# Editing a nanobody against YhcF

Our target is YhcF, a bacterial DNA-binding transcriptional regulator of the GntR family.

Target sequence: MEFRDSQAIYLQIADLVCENILLGKWKANDKILSIRDLAVELEVNPNTVMRSYEHLQGKGIIFQKRGIGYFASEDSTEKIVAVRRDEFLANELPVLFRNLYLLKIDIPELAKRFEVFKQHNFEELTH

Starting nanobody, numbered sequentially along the chain: QVQLQESGGGLVQAGGSLRLSCAASGSGSRIIRAGWYRQAPGKQRELVAVIFGKLTSYADSVKGRFTISRDNAKNTVYLQMDSLRPEDTAVYYCNAQTDDDDDERYWGQGTQVTVSS

Predicted complex (target, then binder):
């Protein structure tokens, strides 16, 4: 879940919005929290939230209806998954593979550990 | 020039409680996001809890026993540790981000927590 430890606050806010969409808190075309309300929730400057929302708008993940608020785009889940998958495969997976090789962890062991991880952290909540 | 000072560690019997504090000082030191990490001898440093405004998150190993909180007036983050176990023995570190636009994180020097059986 973490470790983008060198990530600026406005990018962390953007990730939080994306996670809420992926987890279904905000579905396609749902109104999301206003800049002001999210800034109160996170206790940050509204300008920081605005920067986060501009970033997400630039990626097509959210959109604004003037005078009404911000909304999750119809294809927001697909876009978030595509971006995060590409980043993971390009930047994190090679480091993981290097460690698997050096520590002699084979793919069957990794697969077994992944299934346990899913059950512990996610699938028990969906059943 | 942000400095973080941890306090509240010590020796406690299993089942006991401790409250750790992490006070930030210096120019531009208002805590925005903070976390507690711990490192037992010979083990990797691991995340224990995070607070970001009103939002909190916990490692599975401490859920239900530890509570992270903050006092904005004192610019201080707390870790309330209840039902302590010998496995919780470690040096506990806080870390914080204090700048909306920068990814710089500050670390304290650590406070020892020792839980005897």
């Amino acid at each position: 879940m973490e470790f983008r430890d060198s990530q600026a606050i406005y990018l962390q806010i953007a990730d939080l919005v994306c996670e809420n969409i992926l987890l279904g808190k905000w579905k396609a075309n749902d109104k999301i929290l206003s800049i002001r309300d999210l800034a109160v929730e996170l206790e940050v400057n509204p300008n920081t939230v605005m920067r986060s929302y501009e970033h997400l708008q630039g990626k097509g993940i959210i959109f604004q209806k003037r005078g009404i608020g911000y909304f999750a785009s119809e294809d927001s889940t697909e876009k978030i998954v595509a971006v995060r998958r590409d980043e993971f495969l390009a930047n994190e997976l090679p480091v993981l593979f290097r460690n698997l090789y050096l520590l002699k962890i084979d793919i069957p062991e990794l697969a077994k550990r992944f299934e346990v991880f899913k059950q512990h952290n996610f699938e028990e909540l969906t059943h | 020039q942000v400095q973080l000072q941890e306090s509240g560690g010590g020796l406690v019997q299993a089942g006991g409680s401790l409250r750790l504090s992490c006070a930030a000082s210096g120019s531009g030191s208002r805590i925005i996001r903070a976390g507690w990490y711990r490192q037992a001898p010979g083990k990797q440093r691991e995340l224990v809890a995070v607070i970001f405004g009103k939002l909190t998150s916990y490692a599975d190993s401490v859920k239900g026993r530890f509570t992270i909180s903050r006092d904005n007036a004192k610019n201080t983050v707390y870790l309330q540790m209840d039902s302590l176990r010998p496995e919780d023995t470690a040096v506990y570190y806080c870390n914080a981000q204090t700048d909306d636009d920068d990814d710089e994180r500050y670390w304290g020097q650590g406070t020892q927590v020792t839980v005897s059986s």

Every structure here is predicted, and each edit's effect is inferred from the modelled interface rather than measured.

## The binder loops around the target's Ile9

We begin with Arg33Asn/Phe52Leu/Asp103Glu, and predicted affinity is far lower. In the starting binder, Arg33 hydrogen-bonds to the target's Gln12, Phe52 rests against its Ile9, Ile13, Leu42 and Val44, and Asp103 meets its Gln7 and Ala8. The mutant cannot be placed reliably, so we cannot see which contacts fail.

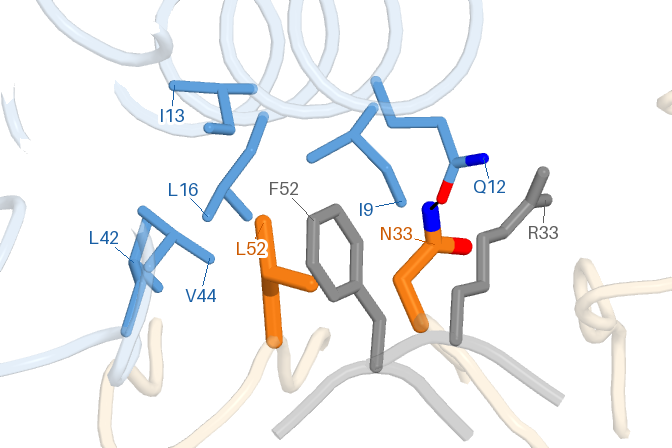
Phe52Leu and Arg33Asn near the target's Ile9, Gln12 and Leu42, with old side chains gray, new ones orange and target residues blue. The close-ups each come from a single predicted structure, whose polar contacts are dashed; only those that persist from model to model count as bonds in the text.

Next comes Phe52Met/Lys54Arg/Asp100Ser/Asp103Ala, which is expected to be a weaker binder than the start. Besides removing the ring at 52, it alters binder residues that touch the target's Glu41, Thr48, Gln7 and Ala8. Its placement is also uncertain, so no single edit takes the blame.

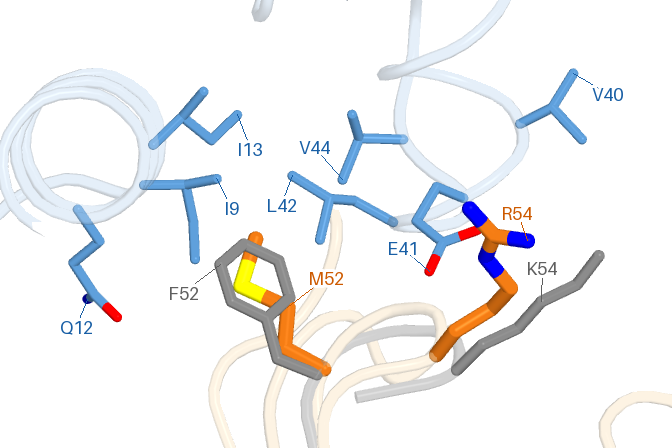
Phe52Met and Lys54Arg, overlaid on the starting pose, near the target's Ile13, Glu41 and Leu42.

With Ile32Val/Asp102Ser/Asp103Ala/Arg105Gln, computed binding goes up. The binder's Val32 reaches the target's Val44 as well as Ile9, and Ala103 makes a backbone hydrogen bond to the target's Ser6. Position 105 trades a salt bridge with the target's Asp5 for packing against its Phe3, while Ser102 stays peripheral and Asp100 lets go of the target's Thr48. The new contacts may outweigh the losses, though we cannot separate the edits. This becomes the best design so far.

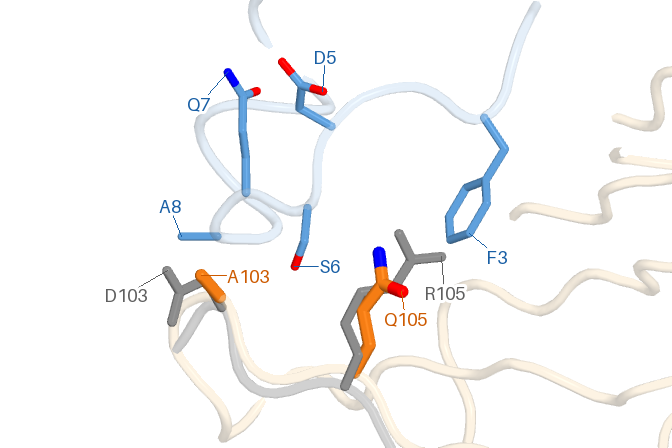
Asp103Ala and Arg105Gln beside the target's Phe3, Asp5, Ser6 and Gln7.

On that background, Val32Leu/Asp99Val/Ala103Asn is predicted to bind much more weakly. The binder's Asp99 normally hydrogen-bonds to the target's Thr48 and Asn45 backbone, which a valine side chain cannot do. That is a plausible cost, but two other contacting residues change too, and we have no trustworthy pose.

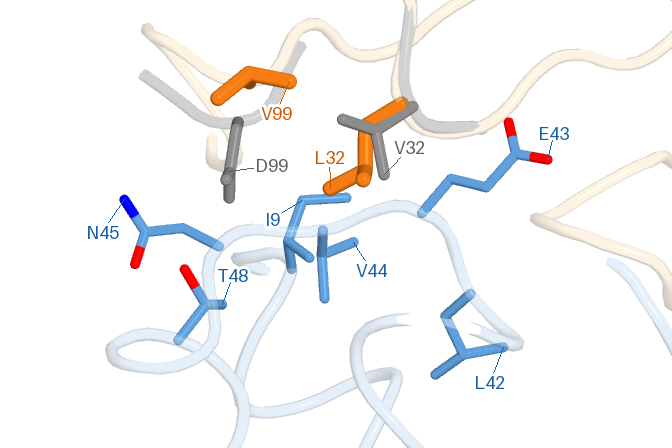
Val32Leu and Asp99Val, overlaid on the earlier pose, near the target's Ile9, Asn45 and Thr48.

## CDR2 and the patch around the target's Leu42

Now take Arg30His/Phe52Ile/Leu55Gln: predicted binding is greatly reduced. The binder's His30 preserves a hydrogen bond to the target's Glu43 backbone. But where Phe52 spans the target's Met1, Ile9, Ile13 and Leu42, isoleucine reaches only Leu42. Gln55 gains a hydrogen bond to the target's Glu41 and loses its Leu16. Poorer coverage of this hydrophobic patch is the likely problem.

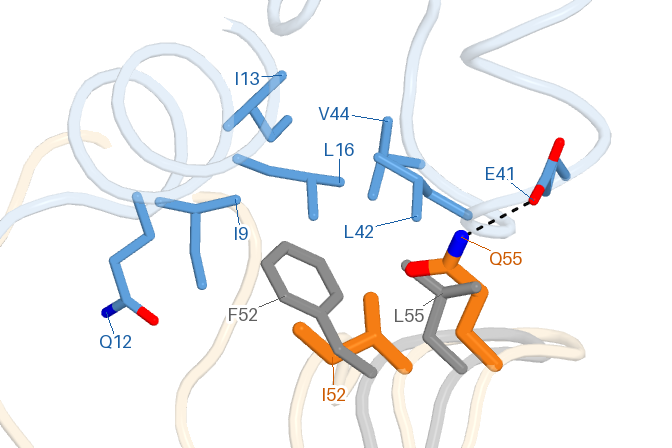
Phe52Ile and Leu55Gln with the target's Ile13, Leu16, Glu41 and Leu42.

Arg30Asn/Phe52Leu/Gly53Ser/Asp99Ser sends computed binding sharply down. It removes the binder's aromatic ring again, adds a side chain beside the target's Leu42, and replaces hydrogen-bond partners of the target's Glu43, Asn45 and Thr48. Without a dependable pose, all four edits remain suspects.

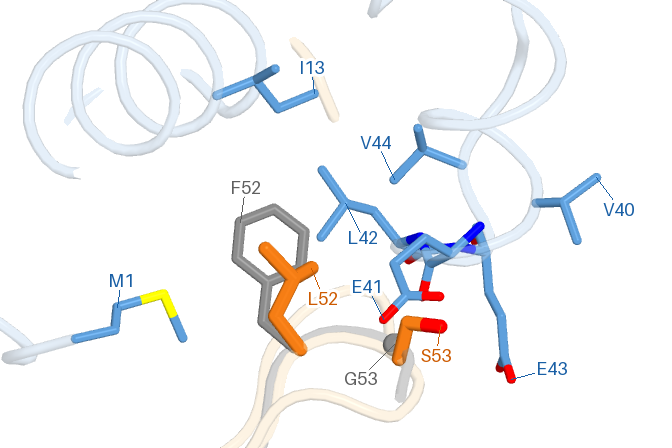
Phe52Leu and Gly53Ser, overlaid on the earlier pose, near the target's Ile13, Leu42 and Glu43.

For Leu55Ile/Asp99Phe/Ser102Asn, predicted affinity is lower. The binder's Leu55 touches the target's Leu16, Glu41 and Leu42, whereas isoleucine keeps only Leu42, so shape may matter even between equally greasy side chains. Phe99 also gives up the aspartate's hydrogen bonds, and Asn102 only grazes the target.

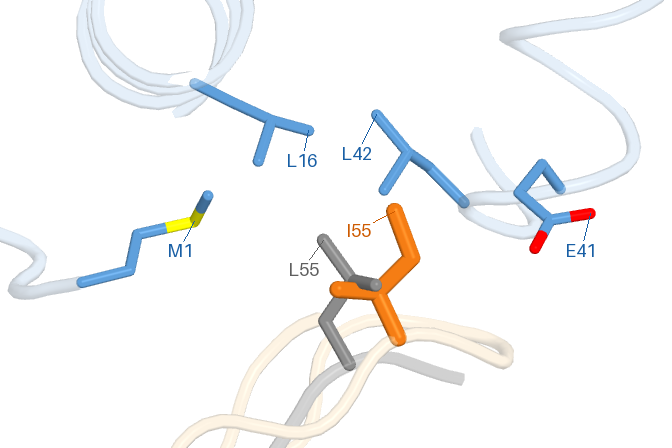
Leu55Ile among the target's Met1, Leu16, Glu41 and Leu42.

The mutant Gly53Asp/Asp99Glu/Ala103Pro is expected to be a far weaker binder. Its pose is unresolved, so we can only reason from chemistry. Asp53 would put negative charge near the target's Glu41 and Glu43. Proline would constrain the binder's backbone just where Ala103 hydrogen-bonds to the target's Ser6.

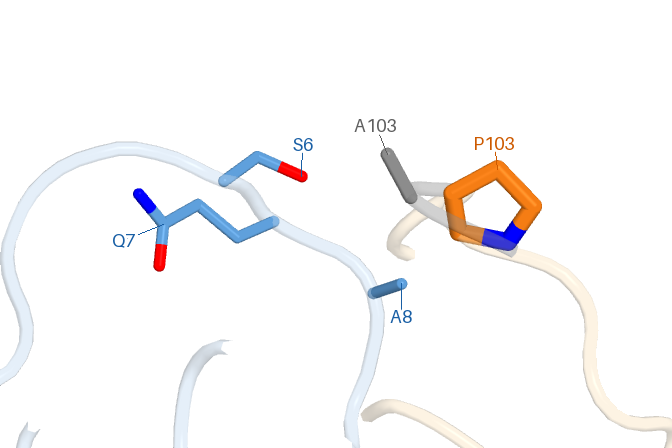
Ala103Pro, overlaid on the earlier pose, beside the target's Ser6, Gln7 and Ala8.

## The target's N-terminal stretch

With Val32Ile/Arg33Gln/Ala103Gly, predicted binding is reduced. The binder's Ile32 keeps valine's partners. Gln33 still hydrogen-bonds to the target's Gln12, but lacks arginine's packing against that residue and Phe3. Gly103 loses its hold on the target's Ser6 and Gln7. The lost contacts point toward binder positions 33 and 103, without isolating either.

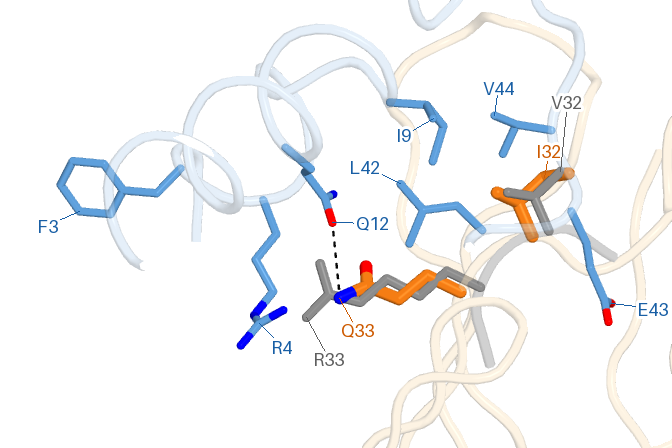
Arg33Gln and Val32Ile near the target's Phe3, Ile9, Gln12 and Val44.

Ser57Asn, on its own, leaves predicted binding essentially unchanged. Where serine only brushes the target's Met1, asparagine hydrogen-bonds to its backbone, and the binder's Phe52 shifts from the target's Met1 to Phe3. So an extra hydrogen bond need not help, perhaps because chain ends tend to be mobile. We keep serine.

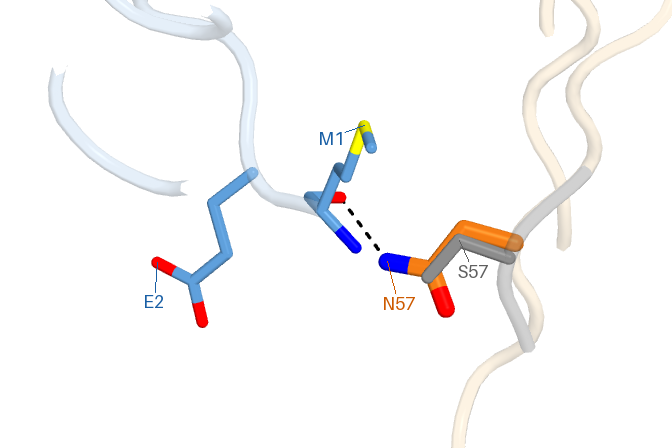
Ser57Asn beside the target's Met1 and Glu2.

## CDR3 and the neighbouring loops

Asp99Glu alone is predicted to bind more tightly. Glutamate keeps the hydrogen bonds to the target's Thr48 and Asn45 backbone, and adds packing against its Val44 and Asn45. The extra methylene seems to give the same charged group a better reach. This is now the best design so far, and it suggests that Gly53Asp/Asp99Glu/Ala103Pro suffers from one or both of its other edits.

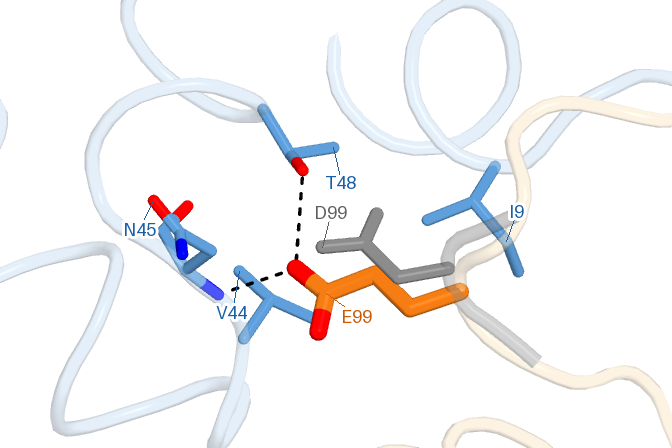
Asp99Glu with the target's Val44, Asn45 and Thr48.

Add Phe52Tyr/Ser57Asn/Gln97Ile/Ala103Thr, and predicted affinity is much lower. Tyrosine would bring a hydroxyl into the hydrophobic patch that the binder's Phe52 occupies. Ile97 cannot reproduce glutamine's hydrogen bonds to the target's Gln12 and Gln7 backbone. Either could hurt, but there is no reliable pose to check.

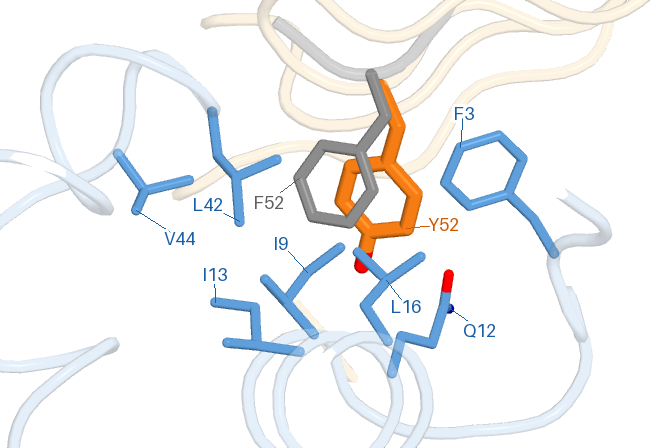
Phe52Tyr, overlaid on the earlier pose, among the target's Phe3, Ile9, Ile13, Leu16 and Leu42.

For Ser57Val/Thr98Ile/Asp101Phe/Ser102Ile, computed binding goes down. The binder's Val57 replaces a hydrogen bond to the target's Met1 backbone with simple packing, and Phe101 does the same to a salt bridge with the target's Arg51. Neither isoleucine engages the target much, and the binder's Arg70 loses its salt bridge to the target's Glu43. Hydrophobic bulk seems a poor substitute for these polar pairings.

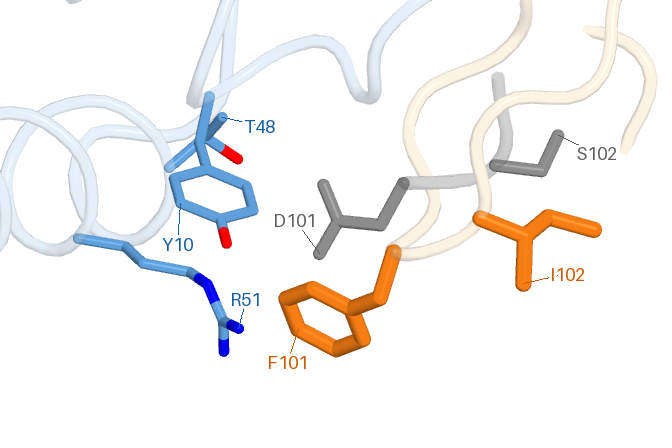
Asp101Phe and Ser102Ile near the target's Tyr10, Thr48 and Arg51.

With Arg33Leu/Ala34Met/Thr98Glu, predicted binding is improved. The binder's Leu33 gives up the hydrogen bond to the target's Gln12, but lies against both its Phe3 and Ile9. Met34 has no consistent target contact, and Glu98 only skims the target's Ile9. Elsewhere, the binder's Leu47 picks up the target's Glu2, and Phe52 exchanges the target's Ile9 for Val44. Leucine may suit this nonpolar spot in a way asparagine and glutamine do not, although no mutant isolates it. All three edits join the best design so far.

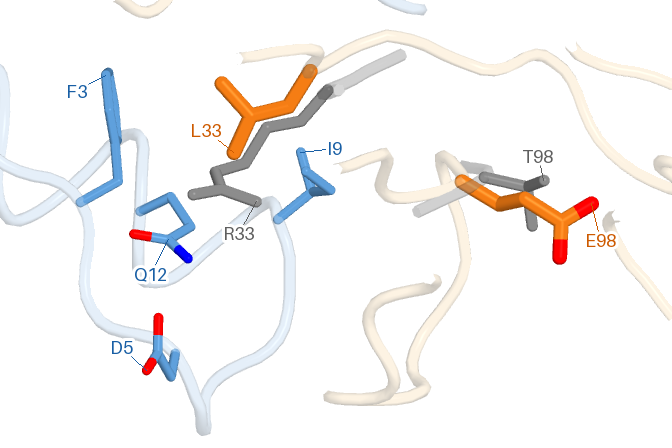
Arg33Leu and Thr98Glu near the target's Phe3, Asp5, Ile9 and Gln12.

## The CDR2 backbone

The single edit Gly53Ser gives a mutant predicted to bind far more weakly. Serine touches the target's Leu42 and hydrogen-bonds to its Glu43, yet the backbone pairing disappears, both from binder position 53 to the target's Leu42 and from Lys54 to the target's Glu41. Glycine probably allows a close approach or turn that side chains disturb, which fits both earlier mutants edited here. We keep glycine.

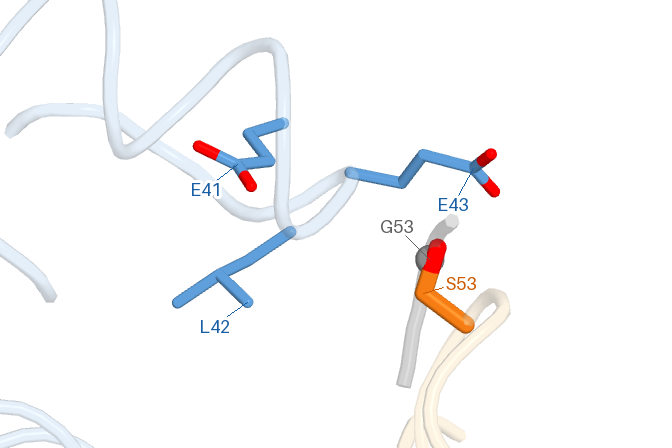
Gly53Ser beside the target's Glu41, Leu42 and Glu43.

## The whole interface

The overall best design carries Ile32Val/Arg33Leu/Ala34Met/Thr98Glu/Asp99Glu/Asp102Ser/Asp103Ala/Arg105Gln. Its predicted affinity is far higher than the starting nanobody's, with moderate confidence in the modelled interface.

Final sequence: QVQLQESGGGLVQAGGSLRLSCAASGSGSRIVLMGWYRQAPGKQRELVAVIFGKLTSYADSVKGRFTISRDNAKNTVYLQMDSLRPEDTAVYYCNAQEEDDSAEQYWGQGTQVTVSS

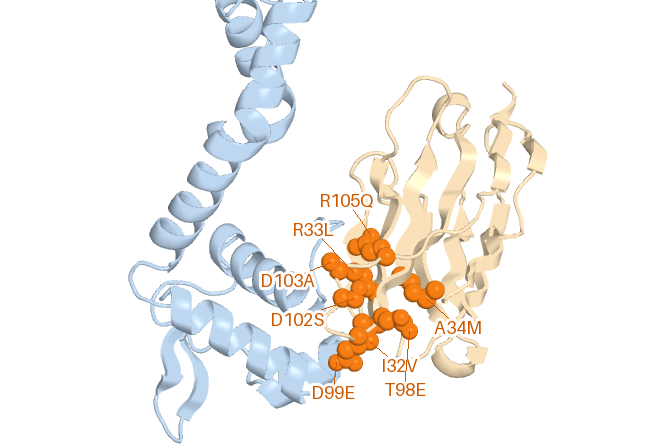
The final complex, with the target pale blue, the binder pale orange and side chains that differ from the start as orange spheres.

So what does YhcF want from a binder? The predictions favor a hydrophobic centre, with the binder's Val32, Leu33, Phe52 and Leu55 covering the target's Phe3, Ile9, Ile13, Leu16, Leu42 and Val44. Beside it, they favor glycine at 53 for backbone pairing and glutamate at 99 to reach the target's Asn45 and Thr48, the two preferences supported by single edits. Less directly, they favor a hydrogen-bonding glutamine at 97, an acid at 101 facing the target's Arg51, and a small alanine at 103.

They argue against a side chain at 53 and against swapping those polar contacts for hydrophobic bulk. Replacing Phe52 also looks risky: every mutant that does so has lower predicted affinity, though always in the company of other edits.